The target was an acyl carrier protein from Streptomyces, with this sequence: MTTVLDRVTQILVSHLGVDEGQVTPDTGFKELGMDSLDLVEIIIRFEEEFASEADSGDEFEITDDQARKITTVDDAVTYLKSRGIQDR

The starting binder was this nanobody, numbered sequentially along its chain: QVQLQESGGGLVQAGGSLRLSCAASRSIRFIKSLNWYRQPPGMQRELVATITGGGSTNYADSVKGRFTISRDRARNTVYLQMNSLKPEDTGVYYCNAITEVEGYDDSINYWGQGTQVTVSS

Computed backbone of the complex, before any changes:
């Protein structure tokens, strides 16, 4: 079983080069050393990774306003689940 | 990564018009402002026009009433309509996008390579 948390974690690990153990639901993106370019890239990767599973399908987009509210790992997971994305 | 590409420059007689375009290679996230700068021969680059993420516009005094900045979000393109051109408008025009995310200390500046505008008398 691969959870949304697991998939978000792997995206962060892959992009930032951090240890998987540094990534918990309470972990803030800035605590992982992200800058604004990293945030832009991470959001794009979420859109790509989860597009086929979201309620909107090809219309899946994380708006700038929604992305600004995603500051922790749990914020990301919660938002993605709110868009119909489920644990596998 | 975003690349900006200007087009629409050229040679025009005084009193004429040009429309500059700046196409972004992809949608630009977290826009603080989209800007046109120009660099006259032998001078420093100067701000000409700004449109904010929220749509507010601002212009240098030297171009007010003659230049209009606008944005086509669907085409990821920003325009500069330049009317009543004068020889002092001659220079290289640069497109610039500034992004900003609250809580992050960095902002990102994207620059195009420039397009030459020459206004003959």
């Amino acid at each position: 079983m691969t959870t949304v948390l697991d998939r978000v974690t792997q995206i962060l690990v892959s992009h930032l080069g951090v240890d998987e153990g540094q990534v918990t639901p309470d972990t803030g993106f800035k605590e992982l050393g992200m800058d604004s370019l990293d945030l832009v890239e991470i959001i794009i990767r979420f859109e790509e990774e989860f597009a086929s599973e979201a309620d909107s399908g090809d219309e899946f987009e994380i708006t700038d306003d929604q992305a600004r509210k995603i500051t922790t790992v749990d914020d990301a997971v919660t938002y993605l689940k709110s868009r119909g994305i489920q644990d596998r | 990564q975003v690349q900006l590409q200007e087009s629409g420059g050229g040679l025009v007689q005084a009193g004429g018009s040009l429309r500059l375009s700046c196409a972004a290679s992809r949608s630009i996230r977290f826009i603080k402002s989209l800007n046109w700068y120009r660099q006259p021969p032998g001078m420093q680059r100067e701000l000409v026009a700004t449109i904010t993420g929220g749509g507010s516009t601002n212009y240098a005094d030297s171009v007010k009433g003659r230049f209009t900045i606008s944005r086509d979000r669907a085409r990821n393109t920003v325009y500069l309509q330049m009317n009543s051109l004068k020889p002092e408008d001659t220079g290289v025009y640069y497109c610039n996008a500034i992004t900003e995310v609250e809580g992050y200390d960095d902002s990102i500046n994207y620059w195009g390579q420039g397009t030459q505008v020459t206004v003959s008398s």

Every structure and binding effect described here was predicted by computer, and none was measured in a laboratory.

We begin with F30W+G103L+Y104D, which scored far below the starting design. In the binder's CDR1, Phe30 had rested against the target's Leu39, Val40, Asp64, Ala67 and Arg68, with a backbone hydrogen bond to Asp64. In CDR3, Gly103 had made a backbone hydrogen bond to target Lys30, while Tyr104 lay across Lys30, Met34, Asp35, Ser36 and Leu39. The mutant had no reliable bound structure. Added bulk or a new negative charge near target Asp35 could have been responsible. The starting design remained the incumbent.

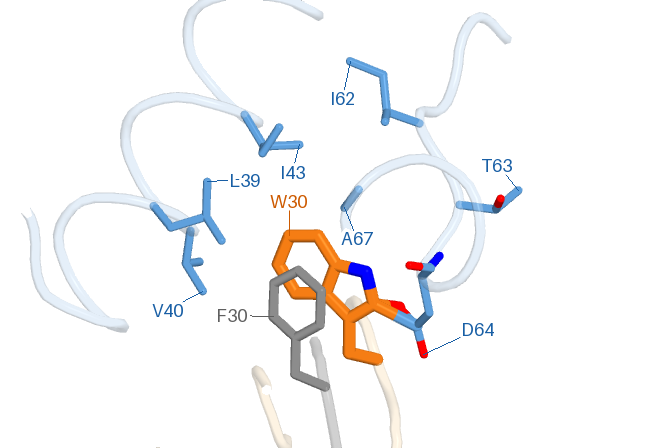
F30W is shown near target Leu39, Val40, Asp64 and Ala67, with the old side chain gray, the new one orange and target residues blue. Only one of the repeated predictions is pictured each time, with dashes for its possible hydrogen bonds; the description keeps to bonds found in a majority of the models.

With I108V, predicted affinity rose. The isoleucine in CDR3 had touched the target's Ser36 and Leu37, and the valine, one carbon smaller, touched only Leu37. A compact hydrophobic group may have fitted more comfortably, though the contacts alone did not explain the gain. This mutant became the incumbent.

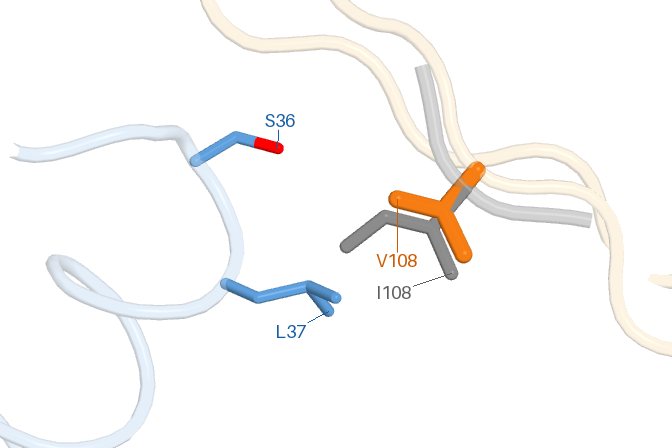
I108V is shown beside target Ser36 and Leu37.

I31Q+V108E was predicted to bind more weakly than the incumbent. Binder residue 31, in CDR1, only grazed target Asp64 as either isoleucine or glutamine. Glu108 still lay against target Leu37, but it brought a charge to a greasy contact, and a negative one to an acidic protein. That seemed the likelier cost, although the edits were not tested separately. Both were dropped.

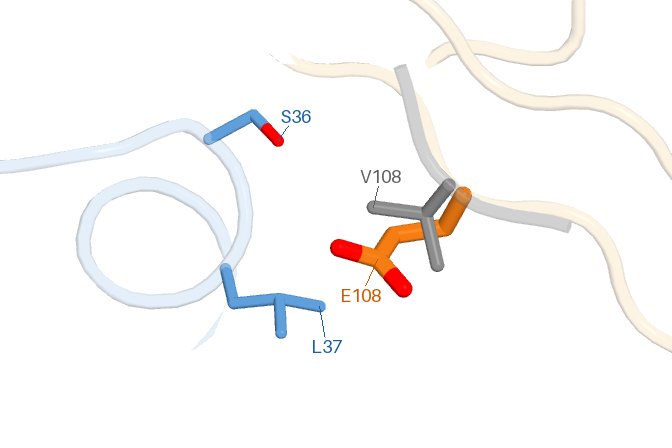
V108E is shown next to target Ser36 and Leu37.

Next came R29L+I98L, which scored above the incumbent. The binder's Arg29 had looked well employed: it touched target Val40, formed salt bridges with Glu47 and Asp64, and hydrogen-bonded to the backbone of Ile62 and Thr63. Leucine gave all that up for a hydrophobic contact with target Ile43. Binder residue 98, in CDR3, had no lasting contact before or after.

Now look at the neighbors. The binder's Arg26 switched its salt bridge from target Glu41 to Glu47, Ser27 gained a hydrogen bond to target Glu61, and Gln1 reached target Val40, while Phe30 stopped packing against target Asp64. CDR1 had apparently found another way to satisfy the acidic residues while covering a nonpolar spot. The credit belonged to the pair, and both edits were carried forward.

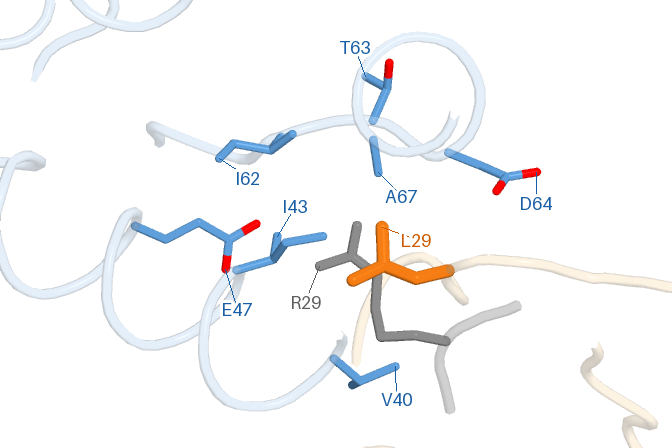
R29L is shown among target Val40, Ile43, Glu47 and Asp64.

Predicted affinity fell sharply with R26D+L29D+Y110F, and the complex could not be modelled with confidence. The binder lost the arginine that paired with target Glu47 and the leucine that covered Ile43, receiving a negative charge in place of each. Repulsion from this acidic surface was a plausible cause. Tyr110, in CDR3, had only brushed target Leu37. The incumbent stayed.

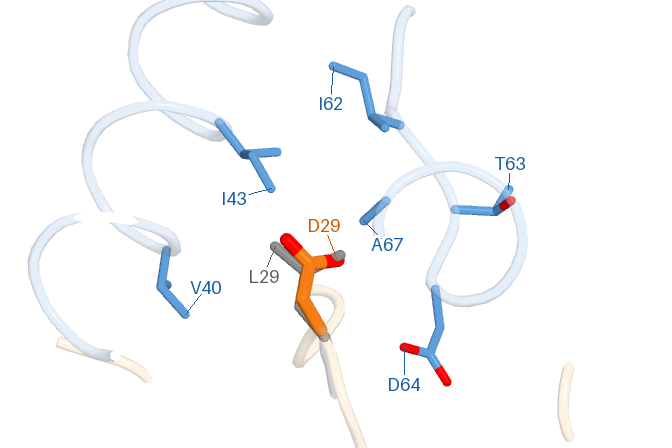
L29D is shown near target Val40, Ile43 and Asp64, with the mutant laid onto the earlier design's pose.

F30V+G103W was expected to hurt badly, and it too lacked a dependable pose. In the incumbent, Phe30 reached the target's Leu39, Val40, Ile43, Ala67 and Arg68, a span that valine could hardly cover. Tryptophan meanwhile replaced the flexible glycine whose backbone bonded to target Lys30. Either change might have unsettled its loop, and neither was kept.

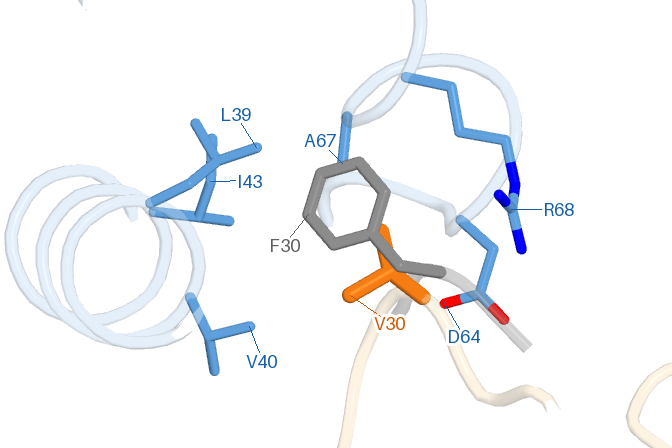
F30V is shown facing target Leu39, Val40, Ile43, Ala67 and Arg68.

L29I+V108L scored far below the incumbent. Yet the binder's Ile29 kept target Ile43 and added Val40, and Leu108 still touched target Leu37. The only contact lost was between binder Gln1 and target Val40, which hardly explained so large a drop. Perhaps side-chain shape mattered, since each edit moved a branch point and one added bulk. The mutant was set aside.

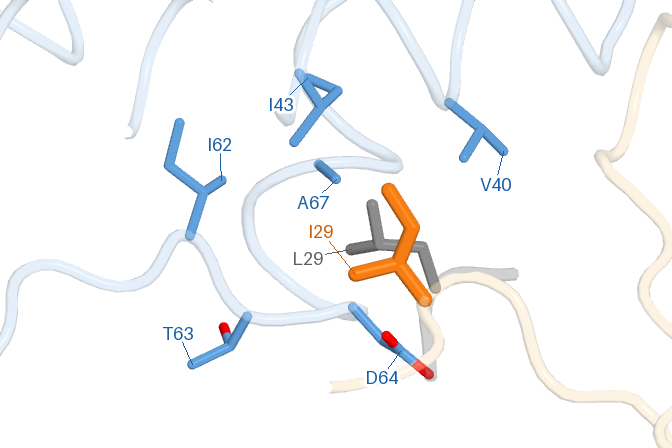
L29I is shown near target Val40 and Ile43.

I31L+T99L+E102P was predicted to bind more tightly. In CDR3, Thr99 had made no steady contact, whereas Leu99 settled against target Val40, a natural hydrophobic partner. Glu102 had also been out of contact, and Pro102 just brushed target Arg68; it removed a negative charge and may have stiffened the loop. In CDR1, Leu31 lost the backbone hydrogen bond that Ile31 had by then formed with target Arg68.

Again the surroundings shifted. The binder's Leu29 gained target Thr63 and Asp64. Phe30 regained its packing on Asp64 but left Leu39 and Val40, and Gln1 also left Val40. No edit could be credited alone, and all three passed into the new incumbent.

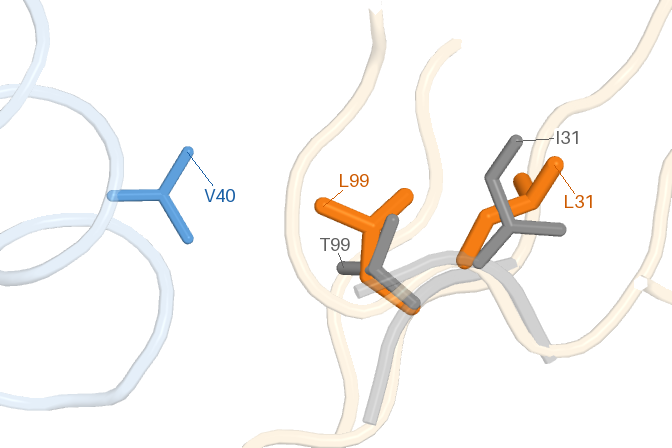
I31L and T99L are shown with target Val40, the old binder laid onto the new pose.

For V101I+D106Y, predicted affinity dropped steeply, and no trustworthy pose emerged. Both CDR3 residues had touched target Ser36, and Asp106 had hydrogen-bonded to its side chain and its backbone. Tyrosine removed a like-charge pairing with target Asp35, but it was probably too long to reproduce those bonds. Isoleucine added further bulk beside the same serine. The incumbent was retained.

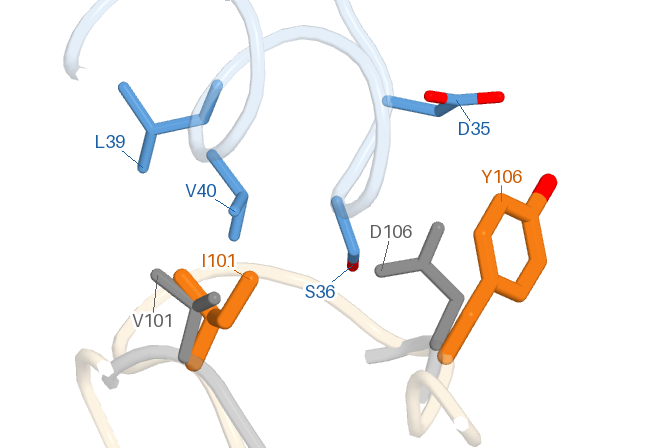
V101I and D106Y are shown around target Asp35, Ser36, Leu39 and Val40.

G103Y+Y104L was predicted to bind much more weakly. Locally, it looked respectable. The binder's Tyr103 traded the bond to target Lys30 for packing on Leu39 and Thr71 and a hydrogen bond to the Ile70 backbone. Leu104 kept the tyrosine's target partners, Lys30, Asp35, Ser36 and Leu39.

Farther away, however, binder Leu29 lost target Thr63, Leu99 lost Val40, and Phe30 moved from Asp64 back to Leu39 and Val40, while Arg26 gained a salt bridge to target Glu61. The edits may have disturbed how the whole binder sat, and they were discarded.

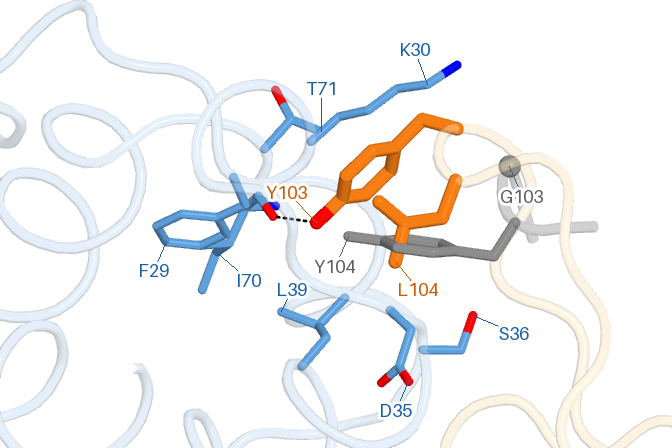
G103Y and Y104L are shown near target Lys30, Asp35, Ser36, Leu39, Ile70 and Thr71.

V101N+P102E also scored well below the incumbent. Where the binder's valine had nestled against target Ser36, asparagine only skimmed Ser36, Leu39 and Arg68. Glu102 lost proline's light touch on target Arg68. The distant changes matched those of the previous mutant, including the separation of binder Leu99 from target Val40. This suggested that valine and proline together helped hold the incumbent's arrangement, and both stayed.

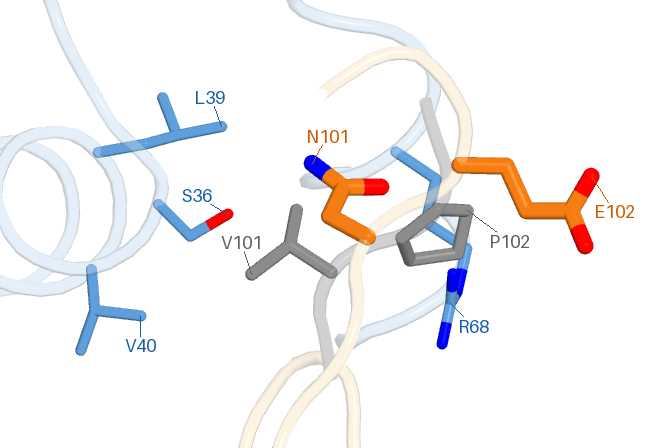
V101N and P102E are shown near target Ser36, Leu39, Val40 and Arg68.

The single edit F30G brought a large fall in predicted affinity and left the pose uncertain. The binder's phenylalanine had packed against target Asp64, Ala67 and Arg68. Glycine could in principle still make the backbone hydrogen bond to Asp64, but it offered no side chain and more flexibility. The ring therefore appeared to be an anchor, and the incumbent kept it.

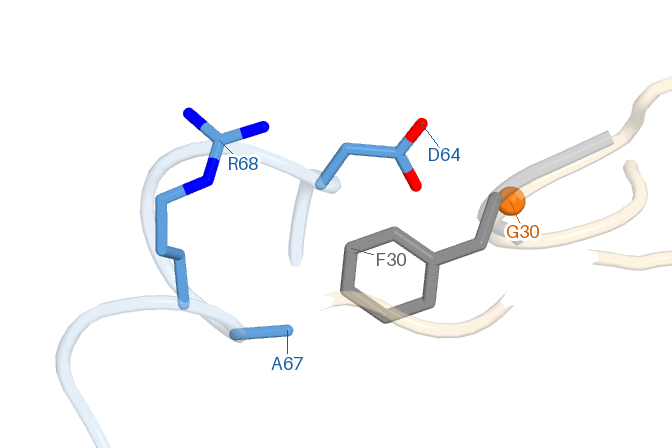
F30G is shown opposite target Asp64, Ala67 and Arg68.

V101Q+D106I+V108S was expected to hurt severely, with no credible complex to inspect. In the incumbent, all three binder residues touched target Ser36, and Val108 also touched Leu37. The edits made the hydrophobic positions polar and took away the carboxylate suited to hydrogen bonding with Ser36. That reversal probably mismatched the surface, and none was adopted.

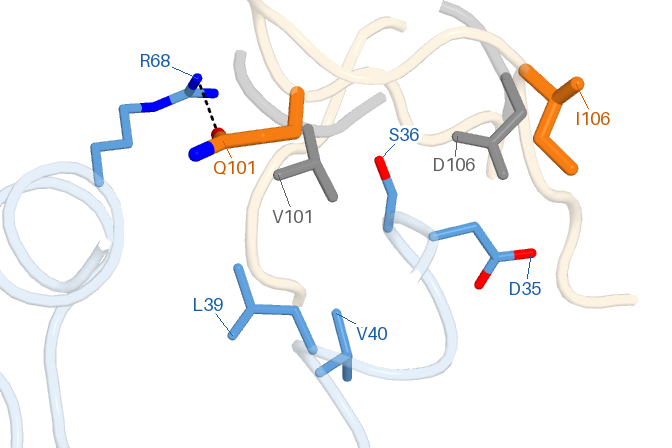
V101Q and D106I are shown near target Asp35, Ser36, Leu39 and Val40.

G103R+Y104G+D106E scored far beneath the incumbent. The binder's Arg103 touched target Thr71 but lost the backbone bond to Lys30. Gly104 only grazed target Ser36, giving up the tyrosine's broad coverage. Glu106 remained close to the negative charge of target Asp35 but lost the hydrogen bonds to Ser36, so it apparently kept aspartate's cost without its benefit. Elsewhere, binder Pro102 pressed closer to target Arg68, and Leu29 lost target Thr63. The incumbent held.

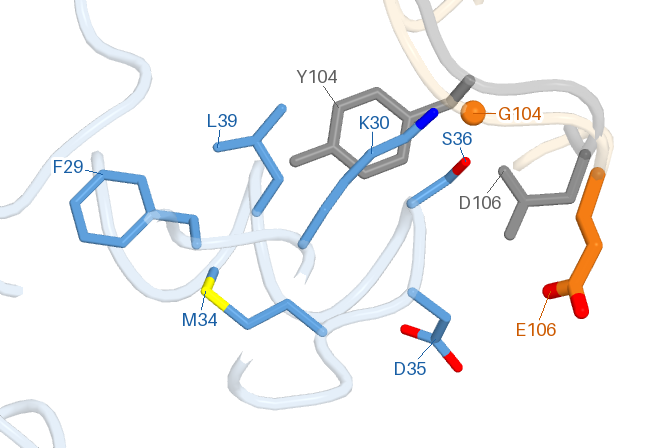
Y104G and D106E are shown near target Lys30, Asp35, Ser36 and Leu39.

F30I, on its own, was predicted to bind far more weakly, and its pose could not be established. Isoleucine preserved the hydrophobic character of this binder position, so greasiness was apparently not enough. Together with the glycine result, this suggested that target Asp64, Ala67 and Arg68 favored the reach and flat shape of phenylalanine. The edit was dropped.

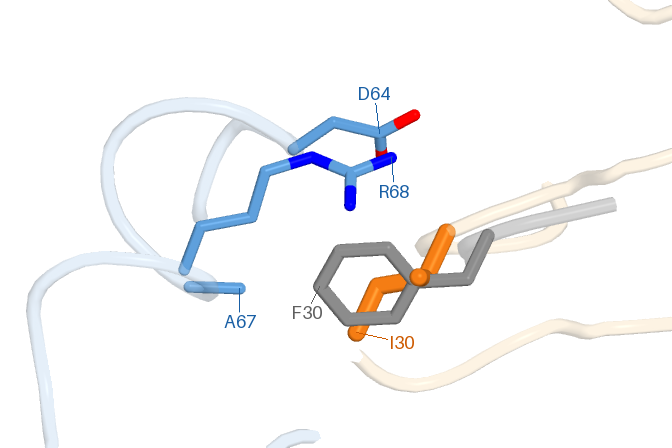
F30I is shown against target Asp64, Ala67 and Arg68.

With F30N+L99F+Y110L, predicted affinity again fell a long way, and no convincing pose remained. The binder lost its Phe30 ring, carried a larger residue where Leu99 had met target Val40, and a smaller one where Tyr110 now packed on target Leu37. Given the single edits at position 30, losing that ring might have sufficed, so little could be concluded about the other two. None was carried forward.

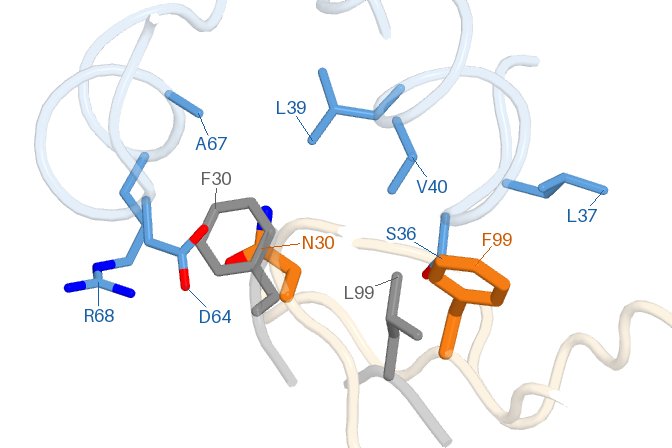
F30N and L99F are shown near target Val40, Asp64, Ala67 and Arg68.

The best design overall was thus R29L+I31L+I98L+T99L+E102P+I108V. It scored far above the start, with moderate confidence in its modelled interface.

Its sequence was: QVQLQESGGGLVQAGGSLRLSCAASRSILFLKSLNWYRQPPGMQRELVATITGGGSTNYADSVKGRFTISRDRARNTVYLQMNSLKPEDTGVYYCNALLEVPGYDDSVNYWGQGTQVTVSS

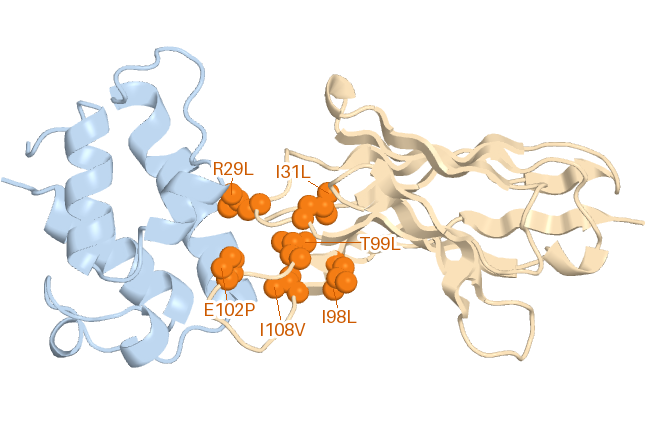
The whole final complex is shown with the target pale blue, the binder pale orange and the side chains that differ from the start as orange spheres.

So what did this target want? In CDR1, the predictions most clearly favored phenylalanine at binder position 30, against target Asp64, Ala67 and Arg68. The favored design also had Leu29 on target Ile43, Thr63 and Asp64, with Arg26 and Ser27 supplying polar partners for target Glu47 and Glu61.

In CDR3, the predictions favored hydrophobic side chains of modest size: Leu99 on target Val40, Val101 on Ser36, and Val108 on Ser36 and Leu37, with Tyr110 alongside. They also favored a loop carrying Pro102, Gly103 for its backbone bond to target Lys30, Tyr104 for broad packing, and the short Asp106 for hydrogen bonds to target Ser36, despite the nearby Asp35.

The predictions argued against replacing Phe30, putting bulk at binder position 103, disturbing the bonds to target Ser36, and placing acidic or polar groups on the hydrophobic contacts. Apart from Phe30 and Val108, these preferences came from combined edits, so they applied more securely to groups of residues than to any one position.